Reshaping an antibody against a cyanobacterial DUF5615 protein

The target is a DUF5615 domain-containing protein from Cyanobacteriota, and the sequence used here may be just one domain of it. The site spans helix, loop and strand, mixing acidic side chains with hydrophobic patches, a few arginines and exposed backbone.

Target sequence: MRILFDQGTPAPLRRSLTAHVVSTAYEQGWSTVTNGDLIRLAEQQGFELLITTDTNLRYQQNLQERTIAILVLSTTSWPRIRAAADQVVEVVADLSAGDYCELRIP

The binder is an antibody Fv with a heavy chain (HC) and a light chain (LC).

Starting sequences: VH: QVQLVQSGAEVKKPGASVKVSCKAFGYTFTDHAIHWVRQAPGQGLEWVGWINPLVDLTRYAQKFQGRVTMTRDTSISTAYMELSRLRSDDTAVYYCARGYEYRLRILDSWGQGTMVTVSS VL: DIQMTQSPSSVSASVGDRVTIACQASQYIDNKLNWYQQRPGKAPQLLIYKASNLQSGVPSRFSGSGSGTDFTLTINSLQPEDFATYYCQQGKTDPVTFGGGTKLEIK

Folding the sequences together gives this model.
């Protein structure tokens, strides 16, 4: 899959997702783009999954018409995300077009 | 224990609508998709669609697009399936089933089924 | 859409027999294949998820194997309670699709 991380998603997580092609919003030049615009740009550029830490996304976006899958991580903490990296890898492998999932990280 | 309890059997005439309910117990309702699957008498299983109750996101099989509406009420942990413009070939047992967490296409718990009979 | 083909459509067997049921996907589905048992007049129950993982509470005489497009459910030492219809189901993409079923009958 072609995966996009938003600015809040720790870049080191990409090391656990080597079966995929990971890009960050920073690498795309999209560091200041709002989440609504980020999703649209990601779809236009052929990204298949957005990983984000923005837990307010579900209140701000119309998900019904989206083709990109969205995974929300419950924290920005790299140590906590690193401890759950195997679970993140498994969830990513199970996602399909238009899916929305919020993963609770302890 | 995880349990899905469905509304009772329905008898309908062609052209009518039916709304089946599915009340969830024993887990956090918004963490799991609810699928609807039907089985005509003597036939196999046919997927109707799913709803993600957290965000009210739905997907329907193309055959049902335009006739089916899936909704939920998170305050009472209940999902609904409404099928309109009923035909005799909609006669089936309608099951709700839980998708297992973010592995939403593994149907790990099933309701008891609701018989919907469509006859003139 | 991914079509699922089960074979055989029915099988007659005796208690103690080993039974094998095949399921083939029309497209690559990795290991995203689930198996369900349905006893007469009852809802389906999950037996095996992701090709080979046994659901909690399912007896160890049930096993699943395969990946890609070809999958197998095996029942070792068939018991009286195993006479039922078995369905495979792909969980890779929407629409979710089931095999046509395999009815396992007592000989």
């Amino acid at each position: 899959m072609r995966i996009l991380f938003d600015q809040g998603t720790p870049a080191p997580l990409r090391r656990s997702l080597t079966a995929h092609v990971v890009s960050t919003a920073y690498e795309q030049g999209w560091s200041t783009v709002t989440n609504g615009d980020l999703i649209r740009l990601a779809e236009q550029q052929g990204f298949e999954l957005l990983i984000t830490t923005d837990t307010n996304l579900r209140y701000q976006q119309n998900l019904q018409e989206r083709t990109i899958a969205i995974l929300v991580l419950s924290t920005t903490s790299w140590p906590r995300i690193r401890a759950a990296a195997d679970q993140v890898v498994e969830v990513v492998a199970d996602l399909s077009a238009g899916d929305y999932c919020e993963l609770r990280i302890p | 224990q995880v349990q899905l309890v469905q509304s009772g059997a329905e008898v309908k005439k062609p052209g009518a609508s039916v709304k089946v309910s599915c009340k969830a117990f024993g887990y956090t309702f918004t963490d799991h998709a609810i699928h609807w699957v039907r089985q005509a008498p003597g036939q196999g299983l046919e997927w109707v669609g799913w709803i993600n109750p957290l965000v009210d996101l739905t997907r329907y099989a193309q055959k049902f697009q335009g006739r089916v509406t899936m909704t939920r009420d998170t305050s009472i942990s209940t999902a609904y399936m409404e099928l309109s413009r009923l035909r005799s070939d909609d006669t089936a047992v309608y099951y709700c089933a839980r998708g297992y967490e973010y592995r939403l296409r593994i149907l790990d718990s099933w309701g008891q089924g609701t018989m919907v009979t469509v006859s003139s | 859409d991914i079509q699922m083909t089960q074979s055989p459509s029915s099988v007659s067997a005796s208690v103690g027999d080993r039974v094998t049921i095949a399921c083939q996907a029309s497209q690559y589905i990795d290991n995203k294949l689930n198996w369900y048992q349905q006893r007469p007049g009852k809802a389906p129950q999950l037996l095996i998820y992701k090709a080979s993982n046994l659901q909690s509470g399912v007896p160890s005489r049930f096993s699943g194997s395969g990946s890609g497009t070809d999958f197998t459910l095996t029942i070792n030492s068939l018991q009286p309670e195993d006479f039922a219809t078995y369905y495979c189901q792909q969980g890779k993409t929407d629409p979710v699709t089931f095999g046509g079923g395999t009815k396992l009958e007592i000989k």

Numbering runs sequentially along each chain, and residues without an HC or LC label belong to the target. All structures and binding effects are computational predictions, with no experimental measurements behind them. Each candidate adds one substitution to the parent sequence, the best design so far, and is compared with it.

What does HC Arg103Phe do in CDR-H3, where the arginine forms salt bridges with Glu90 and Asp94? The candidate ranks about level, and the parent sequence stays. The phenylalanine lies against Tyr100, while HC Tyr102 trades its hydrogen bond to Gln87 for one to the Arg104 backbone and meets Glu102. These gains may offset the lost salt bridges.

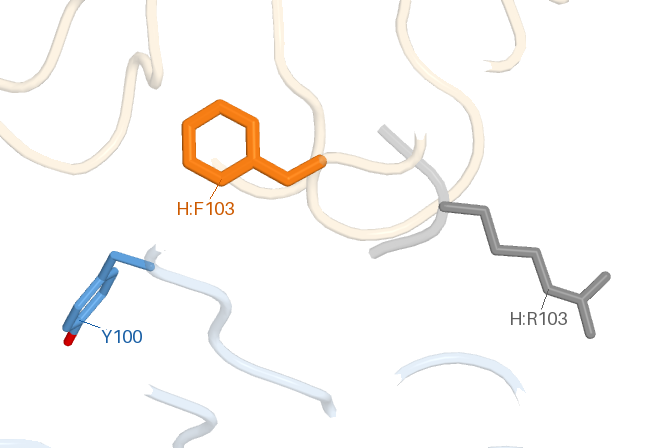
HC Arg103Phe near target Tyr100, with the old binder laid onto the new pose, the old side chain gray, the new one orange and the target blue. The close-ups each come from a single predicted structure, whose polar contacts are dashed; only those that persist from model to model count as bonds in the text.

How does HC Arg105Lys affect a salt bridge to Asp99? The candidate ranks far lower and is dropped. It cannot be placed reliably on the target, so there are no contacts to interpret, but positive charge alone appears insufficient.

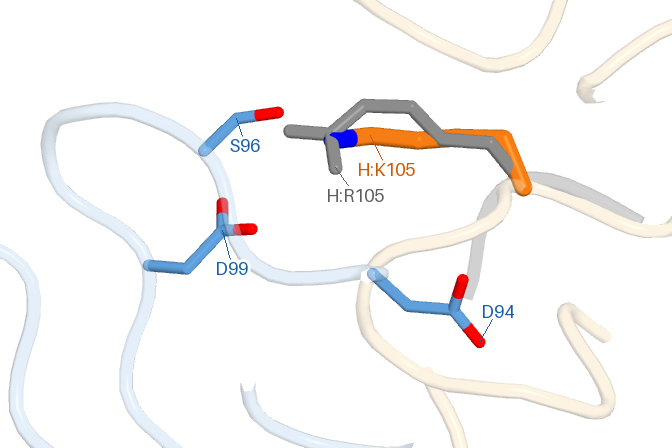
HC Arg105Lys laid onto the earlier pose, with target Asp94, Ser96 and Asp99.

In CDR-H2, what happens when HC Leu57Val shortens a side chain resting on Leu63 and Gln64? The ranking holds steady, so leucine stays. Valine reaches both partners and seems an adequate hydrophobic replacement, although HC Tyr102 loses its bond to Gln87.

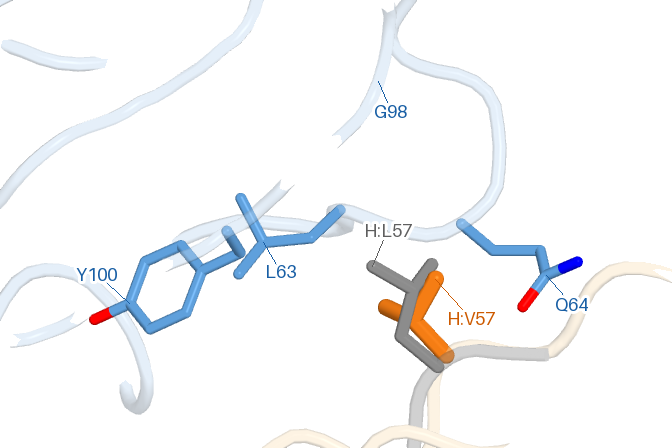
HC Leu57Val with target Leu63, Gln64, Gly98 and Tyr100.

What about HC Glu101Gln, at a CDR-H3 position with no lasting target contact? This candidate ranks higher and becomes the parent sequence. Glutamine makes no lasting contact either, and HC Tyr102 loses its bond to Gln87, so the contacts do not explain the gain. Removing a negative charge may help against an acidic site.

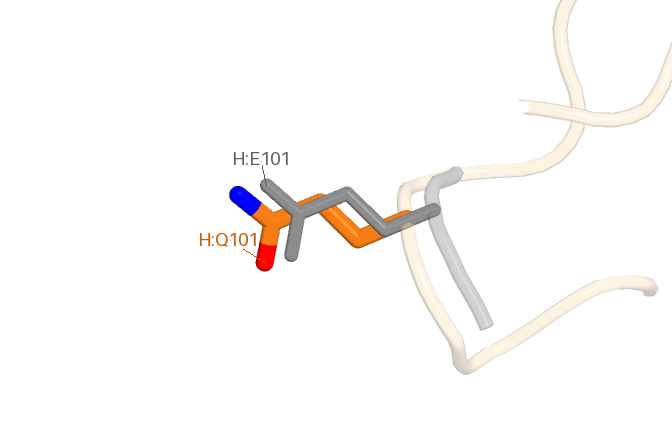
HC Glu101Gln, with no target residue close enough to draw.

How does HC Arg105Lys, again replacing the partner of Asp99, fare in this new background? It underperforms badly in silico and is discarded. This time lysine keeps the salt bridge, which suggests that arginine's reach or its broad, hydrogen-bonding guanidinium group matters beyond the charge.

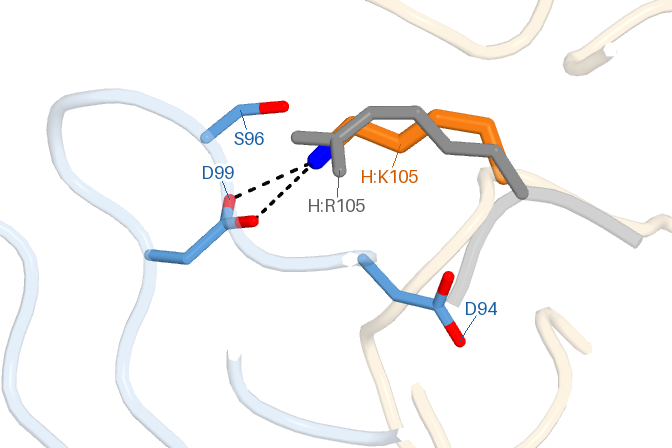
HC Arg105Lys with target Asp94, Ser96 and Asp99.

What if HC Leu57Ser puts a small polar group where leucine meets Leu63 and Gln64? The modelled interface deteriorates, and leucine is retained. Serine only grazes Gln64 and loses Leu63. Given that valine is tolerated, the position probably needs some hydrophobic bulk.

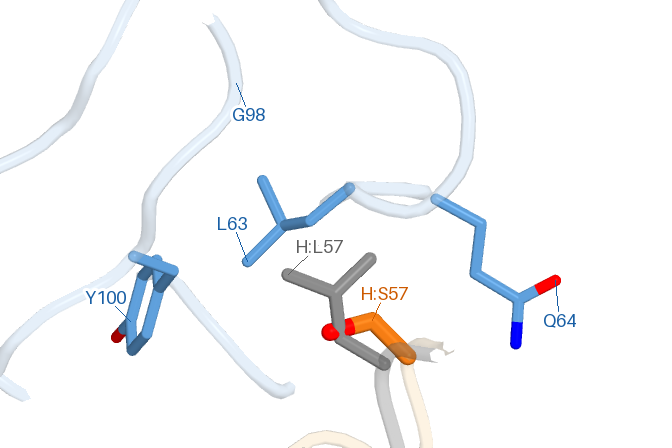
HC Leu57Ser with target Leu63, Gln64, Gly98 and Tyr100.

What follows when HC Asp31Asn neutralizes the CDR-H1 partner in a salt bridge with Arg104? Predicted binding is about the same, and the parent sequence stands. Asparagine has no persistent contact, so the bridge seems to contribute little, perhaps because water competes for both charges.

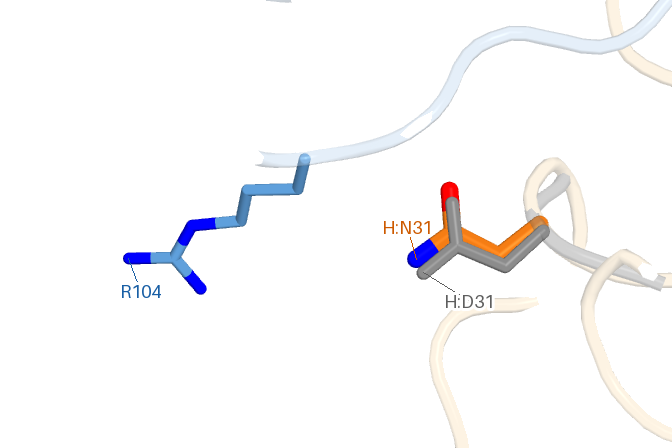
HC Asp31Asn with target Arg104.

How does HC Asn52Phe play out, given that the asparagine hydrogen-bonds to the Tyr100 backbone? The candidate is expected to be a weaker binder and is set aside. The ring leans on Tyr100 but cannot make that bond, and the packing apparently fails to compensate.

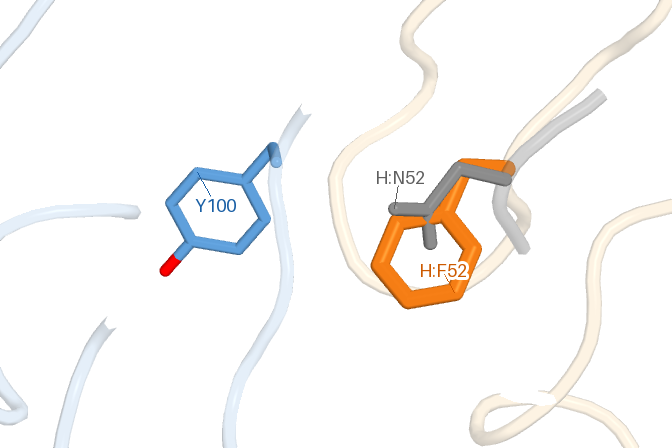
HC Asn52Phe with target Tyr100.

With HC Gln101 in place, what comes of HC Arg103Phe, which removes the salt bridges to Glu90 and Asp94? Now it outperforms the parent sequence in silico and is carried forward. The ring settles against Glu90, Val91 and Asp94 instead of Tyr100, plausibly covering nonpolar parts of that helix. Only HC position 101 differs from the earlier attempt, so the benefit seems to depend on context.

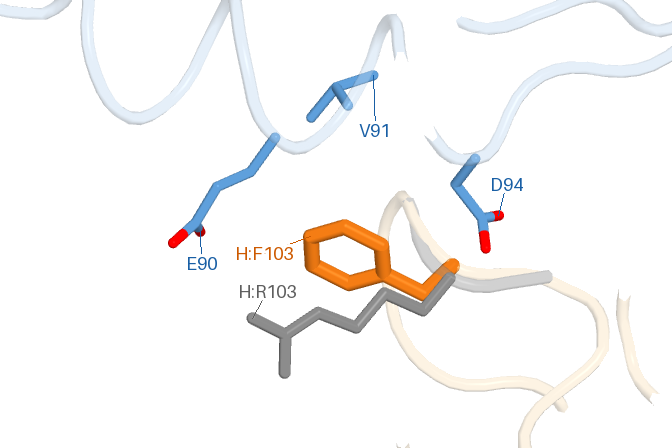
HC Arg103Phe with target Glu90, Val91 and Asp94.

Over in CDR-L3, what does LC Thr93Asp do where threonine just brushes Ser96? The rank hardly moves, and threonine stays. Aspartate forms a hydrogen bond with Ser96, but the cost of bringing a negative charge near this site may cancel the gain.

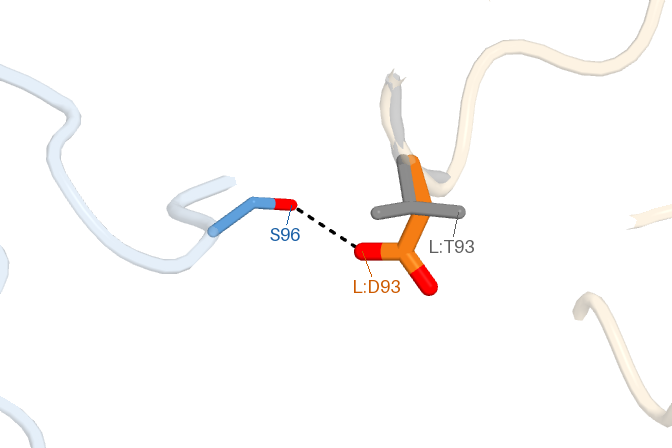
LC Thr93Asp with target Ser96.

What is the effect of HC Val55Ile, which enlarges a residue nestled against Arg58, Leu63 and Tyr100? The candidate performs comparably in silico and is not adopted. Isoleucine keeps those partners. Hydrogen bonding to Gln64 passes from HC Thr58 to the backbones of HC Ile55 and HC Asp56, apparently an even trade.

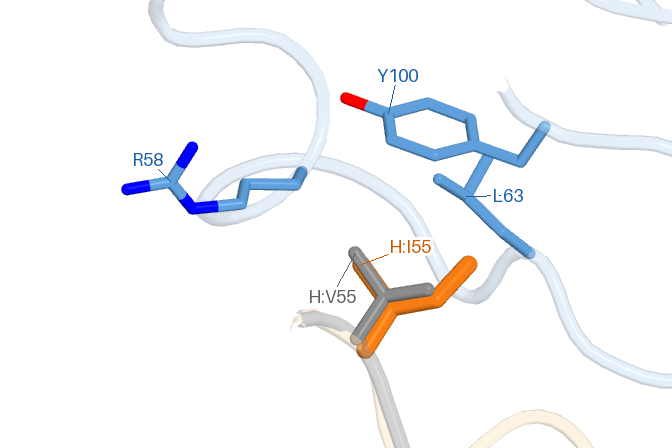
HC Val55Ile with target Arg58, Leu63 and Tyr100.

What about HC Tyr102Val, where tyrosine covers Val91, Cys101 and Leu103 and hydrogen-bonds to the Arg104 backbone? It ranks lower, so tyrosine remains. Valine touches the same three residues but loses the bond, suggesting that tyrosine's reach and polar tip add something to its packing.

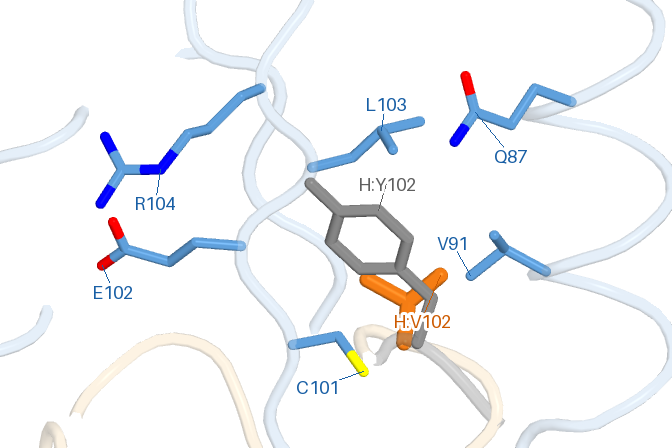
HC Tyr102Val with target Gln87, Val91 and Cys101 through Arg104.

How does the design respond to HC Arg59Gln, at a residue that hydrogen-bonds to the Gly98 backbone? The modelled interface deteriorates sharply, and the candidate is dropped. Glutamine finds no steady partner and the binder shifts, losing hydrogen bonds from HC Thr58 to Gln64 and from HC Tyr102 to Arg104. The arginine may help hold the binder in position.

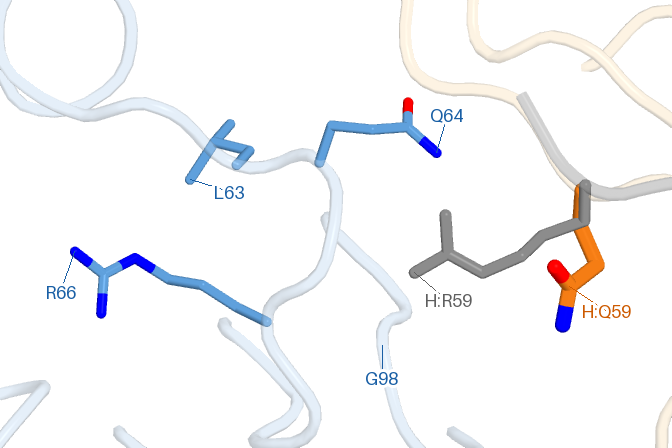
HC Arg59Gln with target Leu63, Gln64, Arg66 and Gly98.

What happens when HC Ala33Leu enlarges a CDR-H1 residue with no regular target contact? The candidate is expected to be a stronger binder and takes over as the parent sequence. Leucine also lacks such contact, but Ser96 now bonds to HC Arg105 instead of the LC Lys92 backbone. An indirect effect on loop packing is plausible, though the contacts do not establish it.

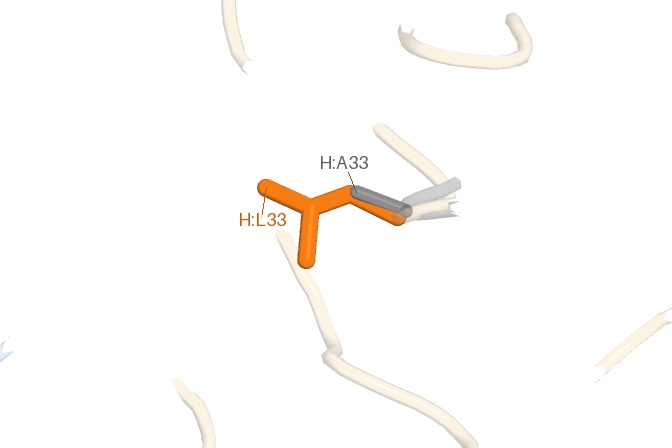
HC Ala33Leu, with no target residue close enough to draw.

What does HC Tyr102Thr make of tyrosine's contacts with Val91, Cys101, Leu103 and the Arg104 backbone? This candidate ranks far lower and is rejected. Threonine gives them up for a bond to the Tyr100 backbone, while HC Phe103 changes partners and HC Leu104 loses Asp94 and Asp99. Unlike valine, it seems too polar to hold the hydrophobic patch.

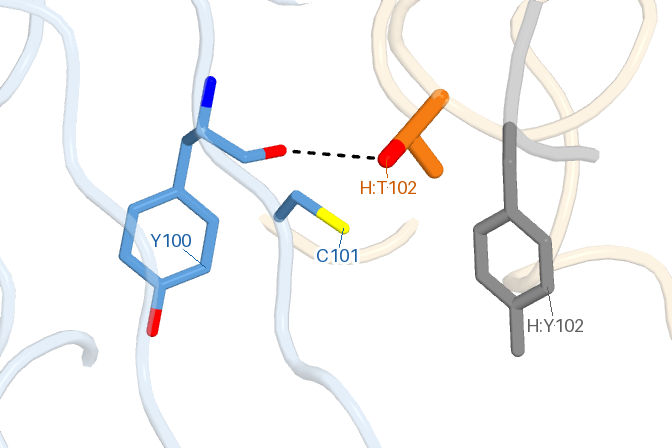
HC Tyr102Thr with target Tyr100 and Cys101, the old binder laid onto the new pose.

How does HC Phe103His compare, swapping the ring that rests on Glu90 and Asp94? The two designs rank about equally, and phenylalanine is kept. Histidine preserves both contacts and adds a hydrogen bond to Asp94, so a flat ring may matter more here than its polarity.

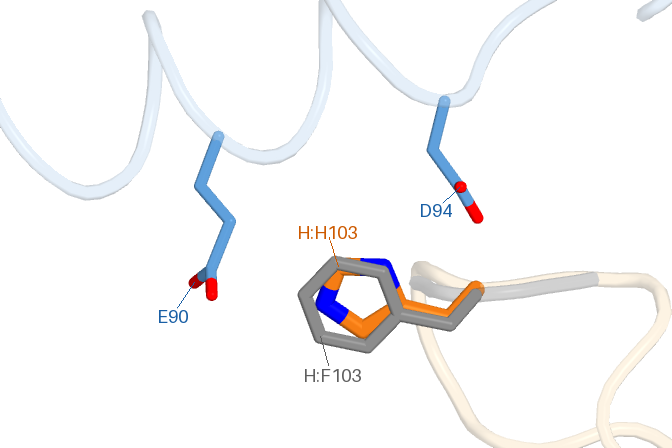
HC Phe103His with target Glu90 and Asp94.

What if HC Arg59Asp reverses the charge of the residue bonded to the Gly98 backbone? It underperforms in silico, leaving arginine in place. Aspartate makes no stable contact. HC Leu104 and HC Arg105 lose their bonds to Asp94 and Ser96, respectively, although LC Lys32 gains a salt bridge to Asp94. As with glutamine, losing the Gly98 bond is a likely cause.

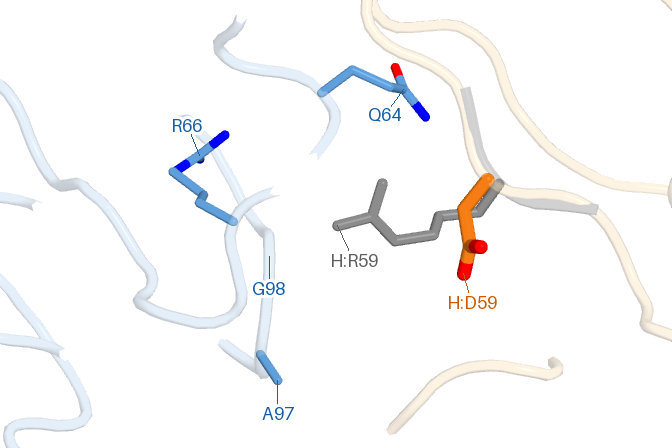
HC Arg59Asp with target Gln64, Arg66, Ala97 and Gly98.

What results from HC Leu54Glu, where leucine lies against Arg58 and Glu102? The candidate is expected to be a much weaker binder and is not kept. Glutamate pairs with Arg58 but also sits close to the negative Glu102, and HC Tyr102 and HC Arg105 both lose contacts. Repulsion and lost hydrophobic packing probably outweigh the new salt bridge.

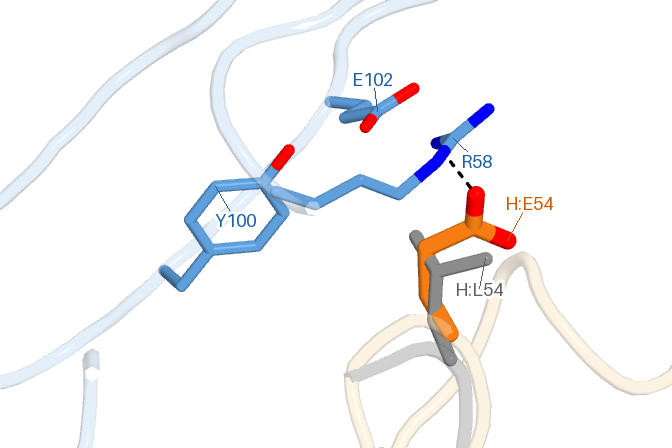
HC Leu54Glu with target Arg58, Tyr100 and Glu102.

The best design overall carries HC Ala33Leu, HC Glu101Gln and HC Arg103Phe. It ranks far higher than the start, and its interface is predicted with confidence.

Final sequences: VH: QVQLVQSGAEVKKPGASVKVSCKAFGYTFTDHLIHWVRQAPGQGLEWVGWINPLVDLTRYAQKFQGRVTMTRDTSISTAYMELSRLRSDDTAVYYCARGYQYFLRILDSWGQGTMVTVSS VL: DIQMTQSPSSVSASVGDRVTIACQASQYIDNKLNWYQQRPGKAPQLLIYKASNLQSGVPSRFSGSGSGTDFTLTINSLQPEDFATYYCQQGKTDPVTFGGGTKLEIK

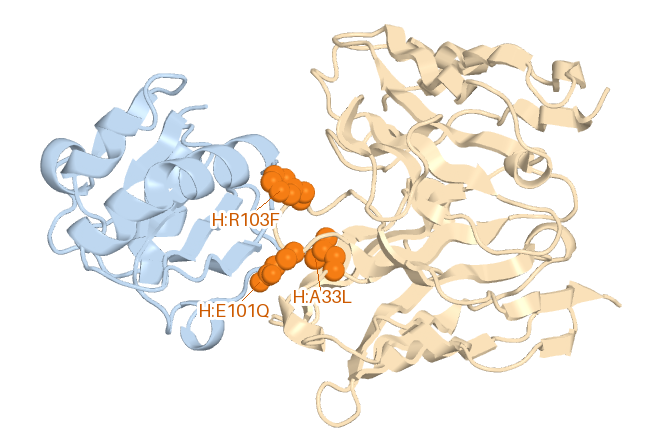
The final complex, with the target pale blue, the binder pale orange and the side chains changed from the start as orange spheres.

For this target, the predictions favor an interface carried by CDR-H2 and CDR-H3. In CDR-H2, they prefer leucine at HC 54 against Arg58 and Glu102, and aliphatic side chains at HC 55 and HC 57 around Leu63. HC Asn52 and HC Arg59 supply hydrogen bonds to the target's backbone. In CDR-H3, they favor tyrosine at HC 102 across Val91, Cys101 and Leu103, and arginine at HC 105 facing Ser96 and Asp99. An aromatic ring suits HC 103 once HC 101 is glutamine, and that glutamine and HC Leu33 appear to help without steady contacts of their own.

The predictions argue against lysine at HC 105, small residues at HC 102, serine at HC 57 and glutamate at HC 54, as well as giving up the backbone bonds made by HC 52 and HC 59. An added hydrogen bond or salt bridge is no guarantee of better predicted binding, so each should be weighed against nearby charges and the packing it replaces.